Mutating a nanobody against a bacterial RelE/ParE family toxin

The target is a bacterial type II toxin-antitoxin system RelE/ParE family toxin.

Target sequence: MPFEIILAPEANADLRGIRAFHRAEILGAIDSHLQYAPTNLSRSRIKRLRLIDSPAYRLRVGDYRVYYDVNDDAQTVNILRVIHKGDSARYLGEAGGDA

Starting nanobody: QVQLVESGGGLVQAGGSLRLSCAASGRTLSTHWMGWFRQAQGKEREFVATILLAFGETYYTNSVKGRFTISRDDATNTVYLQMNSLKPEDTAIYYCAARRLLSAKGYDREGSYNYWGQGTQVTVSS

Modelled complex:
Amino acid sequence: MPFEIILAPEANADLRGIRAFHRAEILGAIDSHLQYAPTNLSRSRIKRLRLIDSPAYRLRVGDYRVYYDVNDDAQTVNILRVIHKGDSARYLGEAGGDA
Amino acid sequence: QVQLVESGGGLVQAGGSLRLSCAASGRTLSTHWMGWFRQAQGKEREFVATILLAFGETYYTNSVKGRFTISRDDATNTVYLQMNSLKPEDTAIYYCAARRLLSAKGYDREGSYNYWGQGTQVTVSS
């Protein structure tokens, strides 16, 4: 049974600011990799982010990183942000504990 | 579970207008593709129009371009099809459909849509 993919408002805003070609690749990758096995870790594609509570996972798509949480009980994937690799360290530092 | 409920069908004279509505119950589709297909008597179901709710991206079949407009209510999971300048050839059962995939690939193929309404009849008399 596939997971329901939810795009948070912030992720929608991120995607609207990305050129259409790259946005199409990112949406295709979300479709391909996150519907059935969103927690299937790989060397480079899907990582678990253990040092912070949220986001718990990252999907790599070219120069972009898709940050998401997974709720197995609800069978949902919540896409929180889509960040260029050059901004990922800043985003993760802010998410990891400053709240 | 997603349920789609169409409304707004009916009988109208050629040149007239109708607005179809499709209400979706199911929060996970509020940013996905929703659209309309139609099936005339004795014909296969064909693509009419679709919209990606997250970004407002739209596609239309050629025969309705300039006459039909698909739109969304930003506050709800409701999609509208405004049908203007109706012709007898537009007579069909109109189906609302919703799609799990986020990419545009296959947006006009009925097999890429996962959820379907029961349909609403539109009849355009000459």

All structures and binding outcomes here are computed predictions, not measurements.

1. Problem: Binder Thr28 hydrogen-bonds to and rests against target Glu4, while binder Thr31 grazes target Leu7 and Asn12. Predict the consequence of T28H/T31F for target engagement. Solution: Probably much stronger engagement; this mutant becomes the current lead. His28 only brushes Glu4, and Phe31 has no steady contact. Elsewhere, binder Ser30 meets Glu4, binder Phe55 reaches target Leu27, and binder Glu57 forms a salt bridge with target Arg23, although binder Ser103 loses a hydrogen bond to target Asp31. The benefit may therefore be indirect.

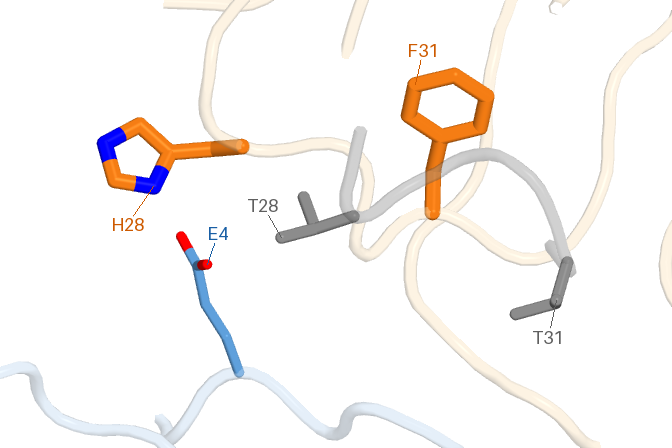
T28H/T31F near target Glu4, with the old binder laid onto the new pose, old side chains gray, new ones orange and the target blue. Throughout, dashed lines are the polar contacts of just the one model drawn; only those that persist from model to model count as bonds in the text.

2. Problem: Binder His32 hydrogen-bonds to the backbone of target Ile5, and binder Ser103 makes a backbone hydrogen bond to target Asp31. Does H32R/S103T impair binding? Solution: Yes, predicted binding is badly impaired, and the lead stands. Both bonds persist, Thr103 presses against Asp31, and binder Leu102 reaches Ile5, so the contacts do not explain the loss.

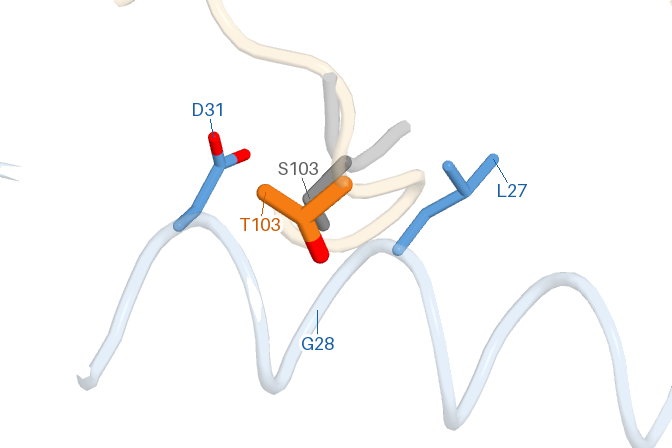
S103T with target Leu27, Gly28 and Asp31.

3. Problem: Binder Arg100 hydrogen-bonds to the backbone of target Phe3; binder Gly111 has no lasting contact. Is binding worse or better with R100M/G111S? Solution: Better, by prediction, and both mutations carry forward. Met100 lies against target Glu4, while Ser111 stays off the target. Methionine may fit well along the carbon portion of Glu4, but neither mutation is tested alone.

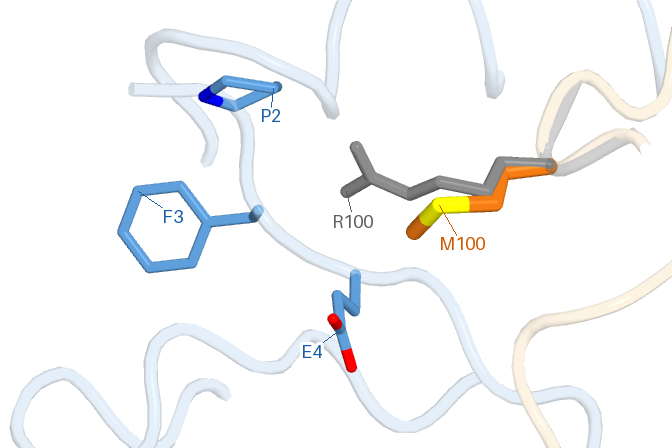
R100M with target Pro2, Phe3 and Glu4.

4. Problem: Binder Leu29 nestles against Ile6 on a target strand. How does L29F change affinity? Solution: It probably lowers it, so leucine stays. Phe29 only skims target Ile5 and Ile6, suggesting that a rigid ring fits here less closely than a branched chain.

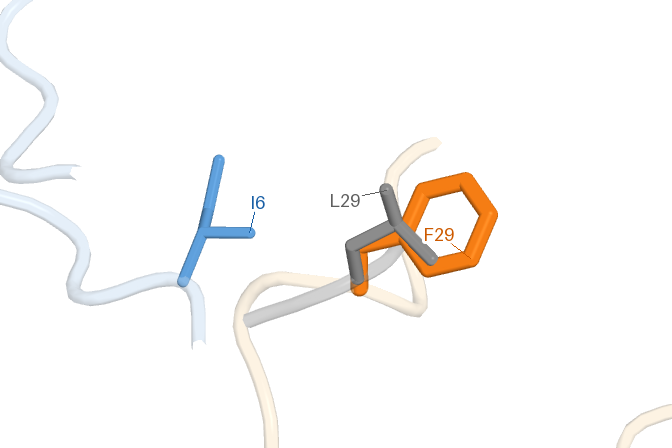
L29F with target Ile6.

5. Problem: Binder Leu102, in CDR3, sits against target Leu7, Leu27 and Ile30 and makes a backbone hydrogen bond to target Asp31. Can the L102Y mutant out-bind the current lead? Solution: No, it is predicted to fall far short and is dropped. No reliable bound arrangement emerges. Tyrosine may be too bulky or polar for this hydrophobic patch.

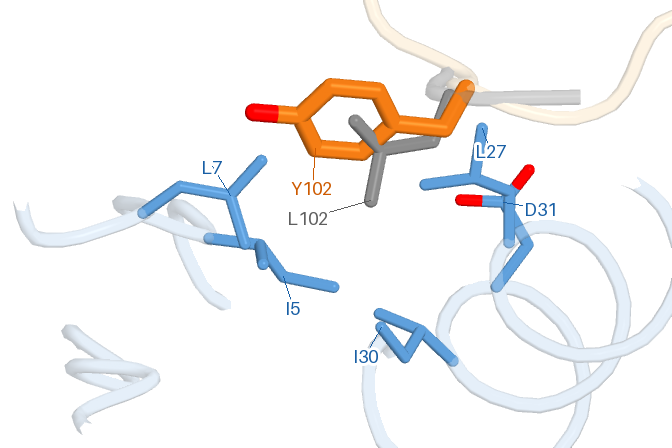
L102Y with target Ile5, Leu7, Leu27, Ile30 and Asp31.

6. Problem: Binder Leu102 still occupies that patch. Predict the consequence of L102H for target engagement. Solution: Probably much weaker engagement, so the lead is unchanged. The binder cannot be placed with confidence. Burying histidine's polar nitrogens among hydrocarbon side chains is plausibly costly.

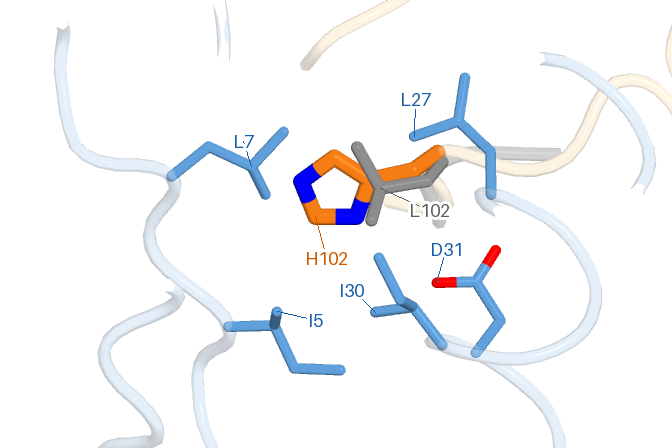
L102H with target Ile5, Leu7, Leu27, Ile30 and Asp31.

7. Problem: Binder His32 bonds to the backbone of target Ile5, and binder Glu57 pairs with target Arg23. Does H32V/E57D impair binding? Solution: Yes, predicted binding suffers severely, and the mutant is set aside. Its pose is uncertain. Valine's side chain cannot hydrogen-bond, and aspartate has less reach than glutamate, so either mutation could be responsible.

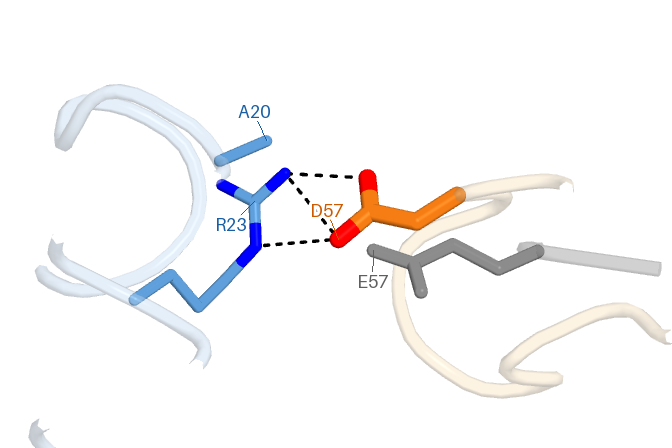
E57D with target Ala20 and Arg23.

8. Problem: Binder Ala54, in CDR2, makes a backbone hydrogen bond to target Arg16. Is binding worse or better with A54V? Solution: It is expected to be worse, so alanine remains. Val54 keeps the bond and adds contact with target Asn12. Its branched side chain may crowd the target helix, though the contacts show no clear cause.

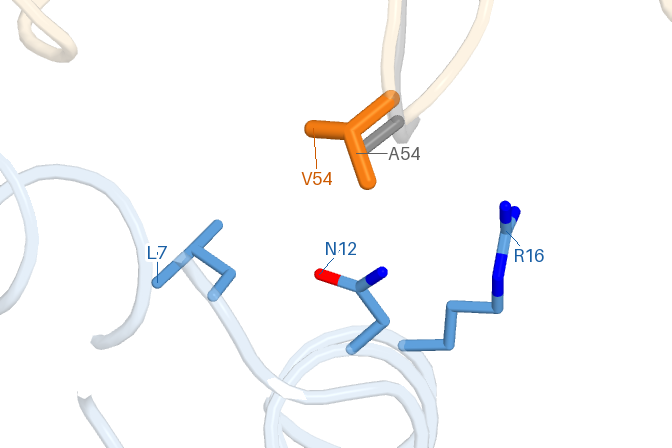
A54V with target Leu7, Asn12 and Arg16.

9. Problem: Binder His28 has no steady target contact in the current lead. How does the reversion H28T change affinity? Solution: It probably raises it, giving a new lead. Thr28 also lacks steady contact, but binder Ser30 gains a hydrogen bond to target Glu4, perhaps because CDR1 settles differently. This hints that T31F drives the first mutant's gain, although the background now differs.

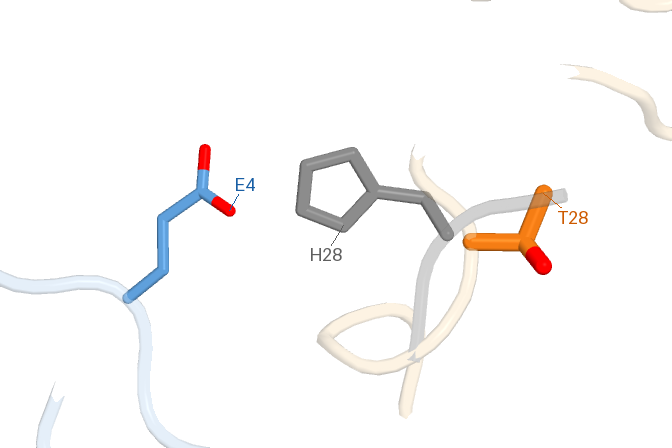
H28T with target Glu4.

10. Problem: Binder Phe55 lies among target Leu7, Leu15, Arg16, Arg23 and Leu27; binder Leu102 touches target Leu7, Leu27 and Ile30. Can F55V/L102F out-bind the current lead? Solution: No, its computed binding falls far short, and it is discarded. Val55 no longer reaches Leu7 or Leu27, Phe102 keeps leucine's contacts and adds target Ile5, and binder Ser30 loses its bond to target Glu4. Lost hydrophobic coverage at position 55 is a plausible cause, but the mutations' effects cannot be separated.

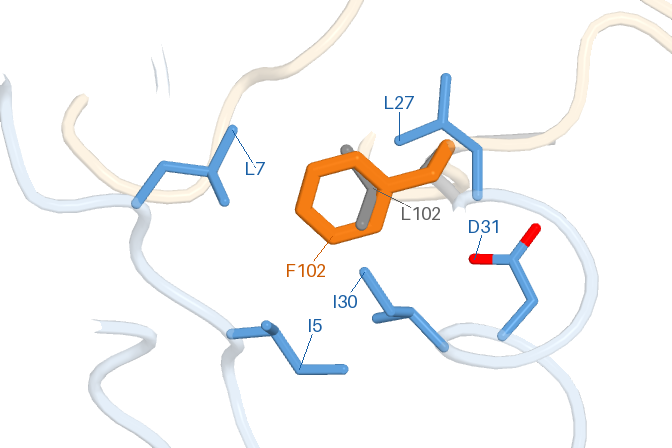
L102F with target Ile5, Leu7, Leu27, Ile30 and Asp31.

11. Problem: Binder Leu52 grazes target Leu27, and binder Tyr115 brushes target Glu4. Predict the consequence of L52F/Y115N for target engagement. Solution: Probably little change, and the lead is kept. Phe52 rests against Leu27, but binder Phe55 loses that contact, and Asn115 has no steady partner. One ring may simply take over from the other.

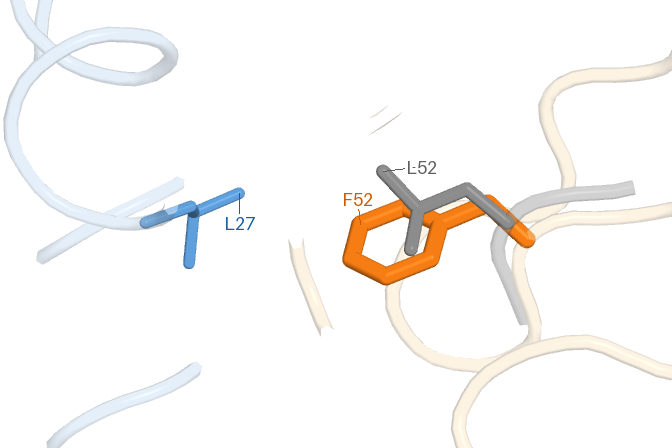
L52F with target Leu27.

12. Problem: Binder Ser30 touches and hydrogen-bonds to target Glu4. Does S30H impair binding? Solution: Yes, modelled binding is impaired, so serine stays. His30 keeps those interactions, adding a backbone hydrogen bond to Glu4 and contact with target Ile6. However, binder Arg27 loses its salt bridge to Glu4, and binder Leu29 loses its hold on Ile6. The larger side chain seems to gain at its neighbours' expense.

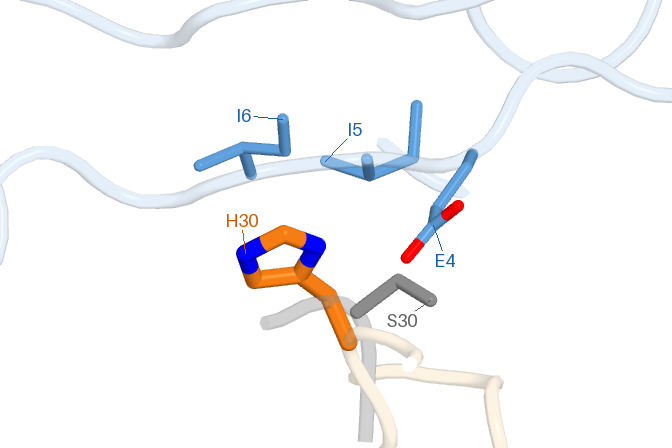
S30H with target Glu4, Ile5 and Ile6.

13. Problem: Binder Leu101 leans on target Asp31, while binder Leu102 fills the hydrophobic patch. Is binding worse or better with L101K/L102M? Solution: Worse, by prediction, and neither mutation is kept. Lys101 trades its Asp31 contact for a hydrogen bond to target Gln35; Met102 retains leucine's contacts and adds target Ile5. Holding these more flexible side chains in place may cost more than the new contacts return.

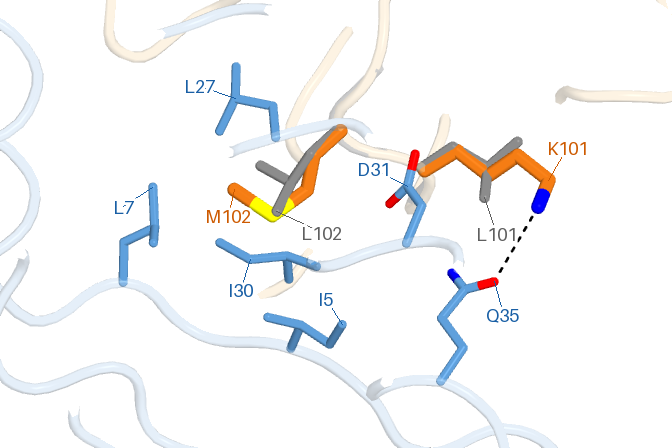
L101K/L102M with target Ile5, Leu7, Leu27, Ile30, Asp31 and Gln35.

14. Problem: Binder His32 bonds to the backbone of target Ile5, and binder Met100 lies against target Glu4. How does H32Y/M100R change affinity? Solution: It probably lowers it sharply, so the lead stands. Tyr32 keeps the bond and presses against target Ile5 and Leu7. Arg100 only skims target Pro2, Phe3 and Glu4, and binder Ser30 loses its hydrogen bond to Glu4. A looser fit around Glu4, from either mutation, may explain the drop.

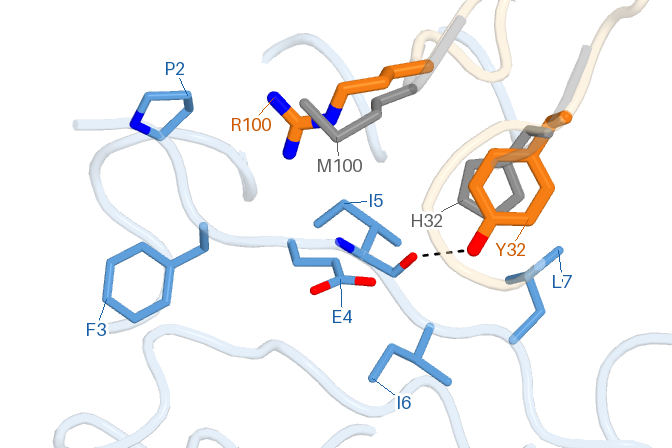
H32Y/M100R with target residues Pro2 through Leu7.

15. Problem: Binder Ser30 bonds to target Glu4, and binder Phe55 contacts target Leu7, Leu15, Arg16, Arg23 and Leu27. Can S30E/F55D out-bind the current lead? Solution: No, it is expected to fall far short and is dropped. There is no dependable model of the complex. Glu30 could repel Glu4, and Asp55 would put a charge beside leucines, despite the nearby arginines.

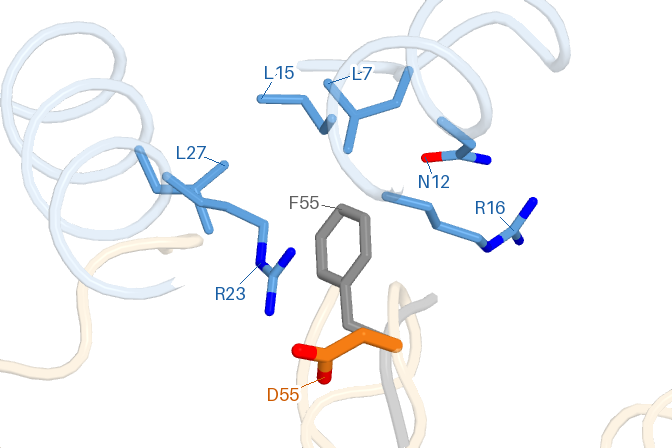
F55D laid onto the earlier design's pose, with target Leu7, Asn12, Leu15, Arg16, Arg23 and Leu27.

16. Problem: Binder Ser30 hydrogen-bonds to target Glu4, and binder Ala54 makes a backbone bond to target Arg16. Predict the consequence of S30L/A54S for target engagement. Solution: Probably weaker engagement, leaving the lead in place. Ser54 keeps the backbone bond, but Leu30 touches Glu4 without hydrogen-bonding, and binder Leu29 loses its packing against target Ile6. As with S30H, bulk at position 30 may disturb the loop, though A54S could contribute.

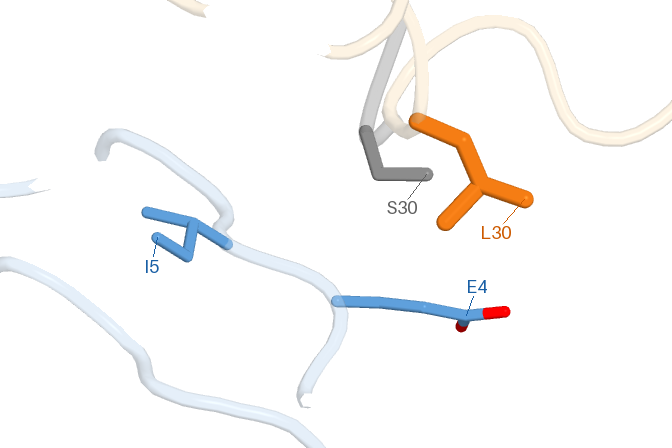
S30L with target Glu4 and Ile5.

17. Problem: Binder Leu102 fills the hydrophobic patch and, like binder Ser103, makes a backbone hydrogen bond to target Asp31. Does L102Y/S103T impair binding? Solution: Yes, predicted binding is greatly impaired, and the mutant is not kept. No trustworthy pose results. L102Y alone behaves similarly, so tyrosine probably suffices to explain the loss, and Thr103 offers no rescue.

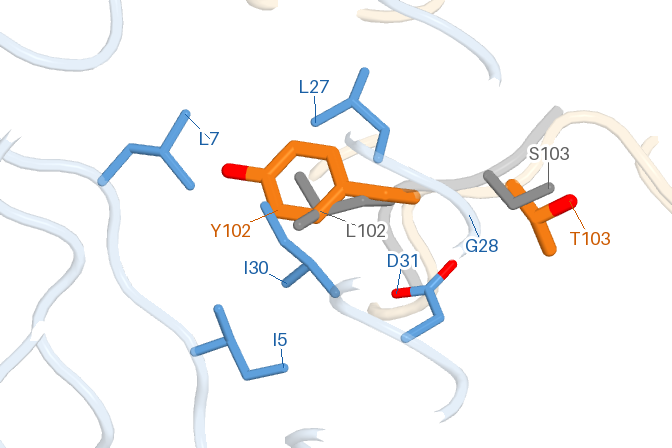
L102Y/S103T with target Ile5, Leu7, Leu27, Gly28, Ile30 and Asp31.

The best design overall is mutant 9, which differs from the start by T31F/R100M/G111S. It is predicted to bind far better than the starting nanobody, and its interface is modelled with confidence.

Final sequence: QVQLVESGGGLVQAGGSLRLSCAASGRTLSFHWMGWFRQAQGKEREFVATILLAFGETYYTNSVKGRFTISRDDATNTVYLQMNSLKPEDTAIYYCAARMLLSAKGYDRESSYNYWGQGTQVTVSS

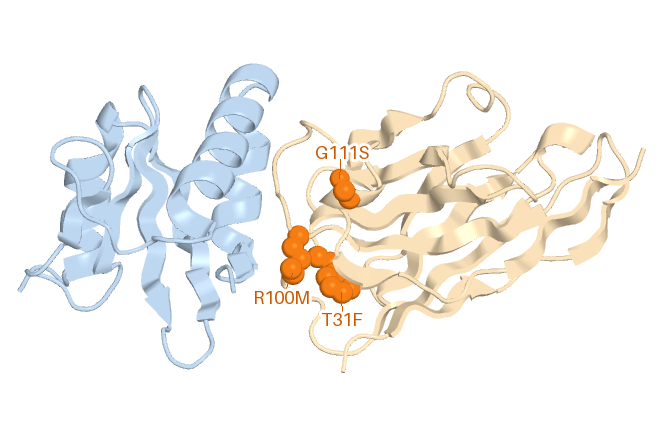
The whole final complex, with the target pale blue, the binder pale orange and the side chains changed by T31F/R100M/G111S as orange spheres.

The predictions favor hydrophobic side chains over target Leu7 and Leu27: aromatic Phe55 in the binder's CDR2 and aliphatic Leu102 in its CDR3. Around them, they favor a small binder Ala54 by target Arg16, binder Glu57 paired with target Arg23, and binder Leu101 and Ser103 beside target Asp31.

Along the target strand, the favored binder surrounds target Glu4 with a positive Arg27, a small, hydrogen-bonding Ser30 and an uncharged Met100. Binder Leu29 covers target Ile6, and binder His32 bonds to the backbone of target Ile5. Threonine is preferred to histidine at binder position 28, and binder Phe31 may help indirectly.

The predictions argue against polar rings at binder position 102 and extra bulk at 29, 30 or 54. Replacing binder His32 or Phe55 also fares poorly, though only paired mutations test this. Added contacts alone are a poor guide, especially when neighbouring residues lose theirs.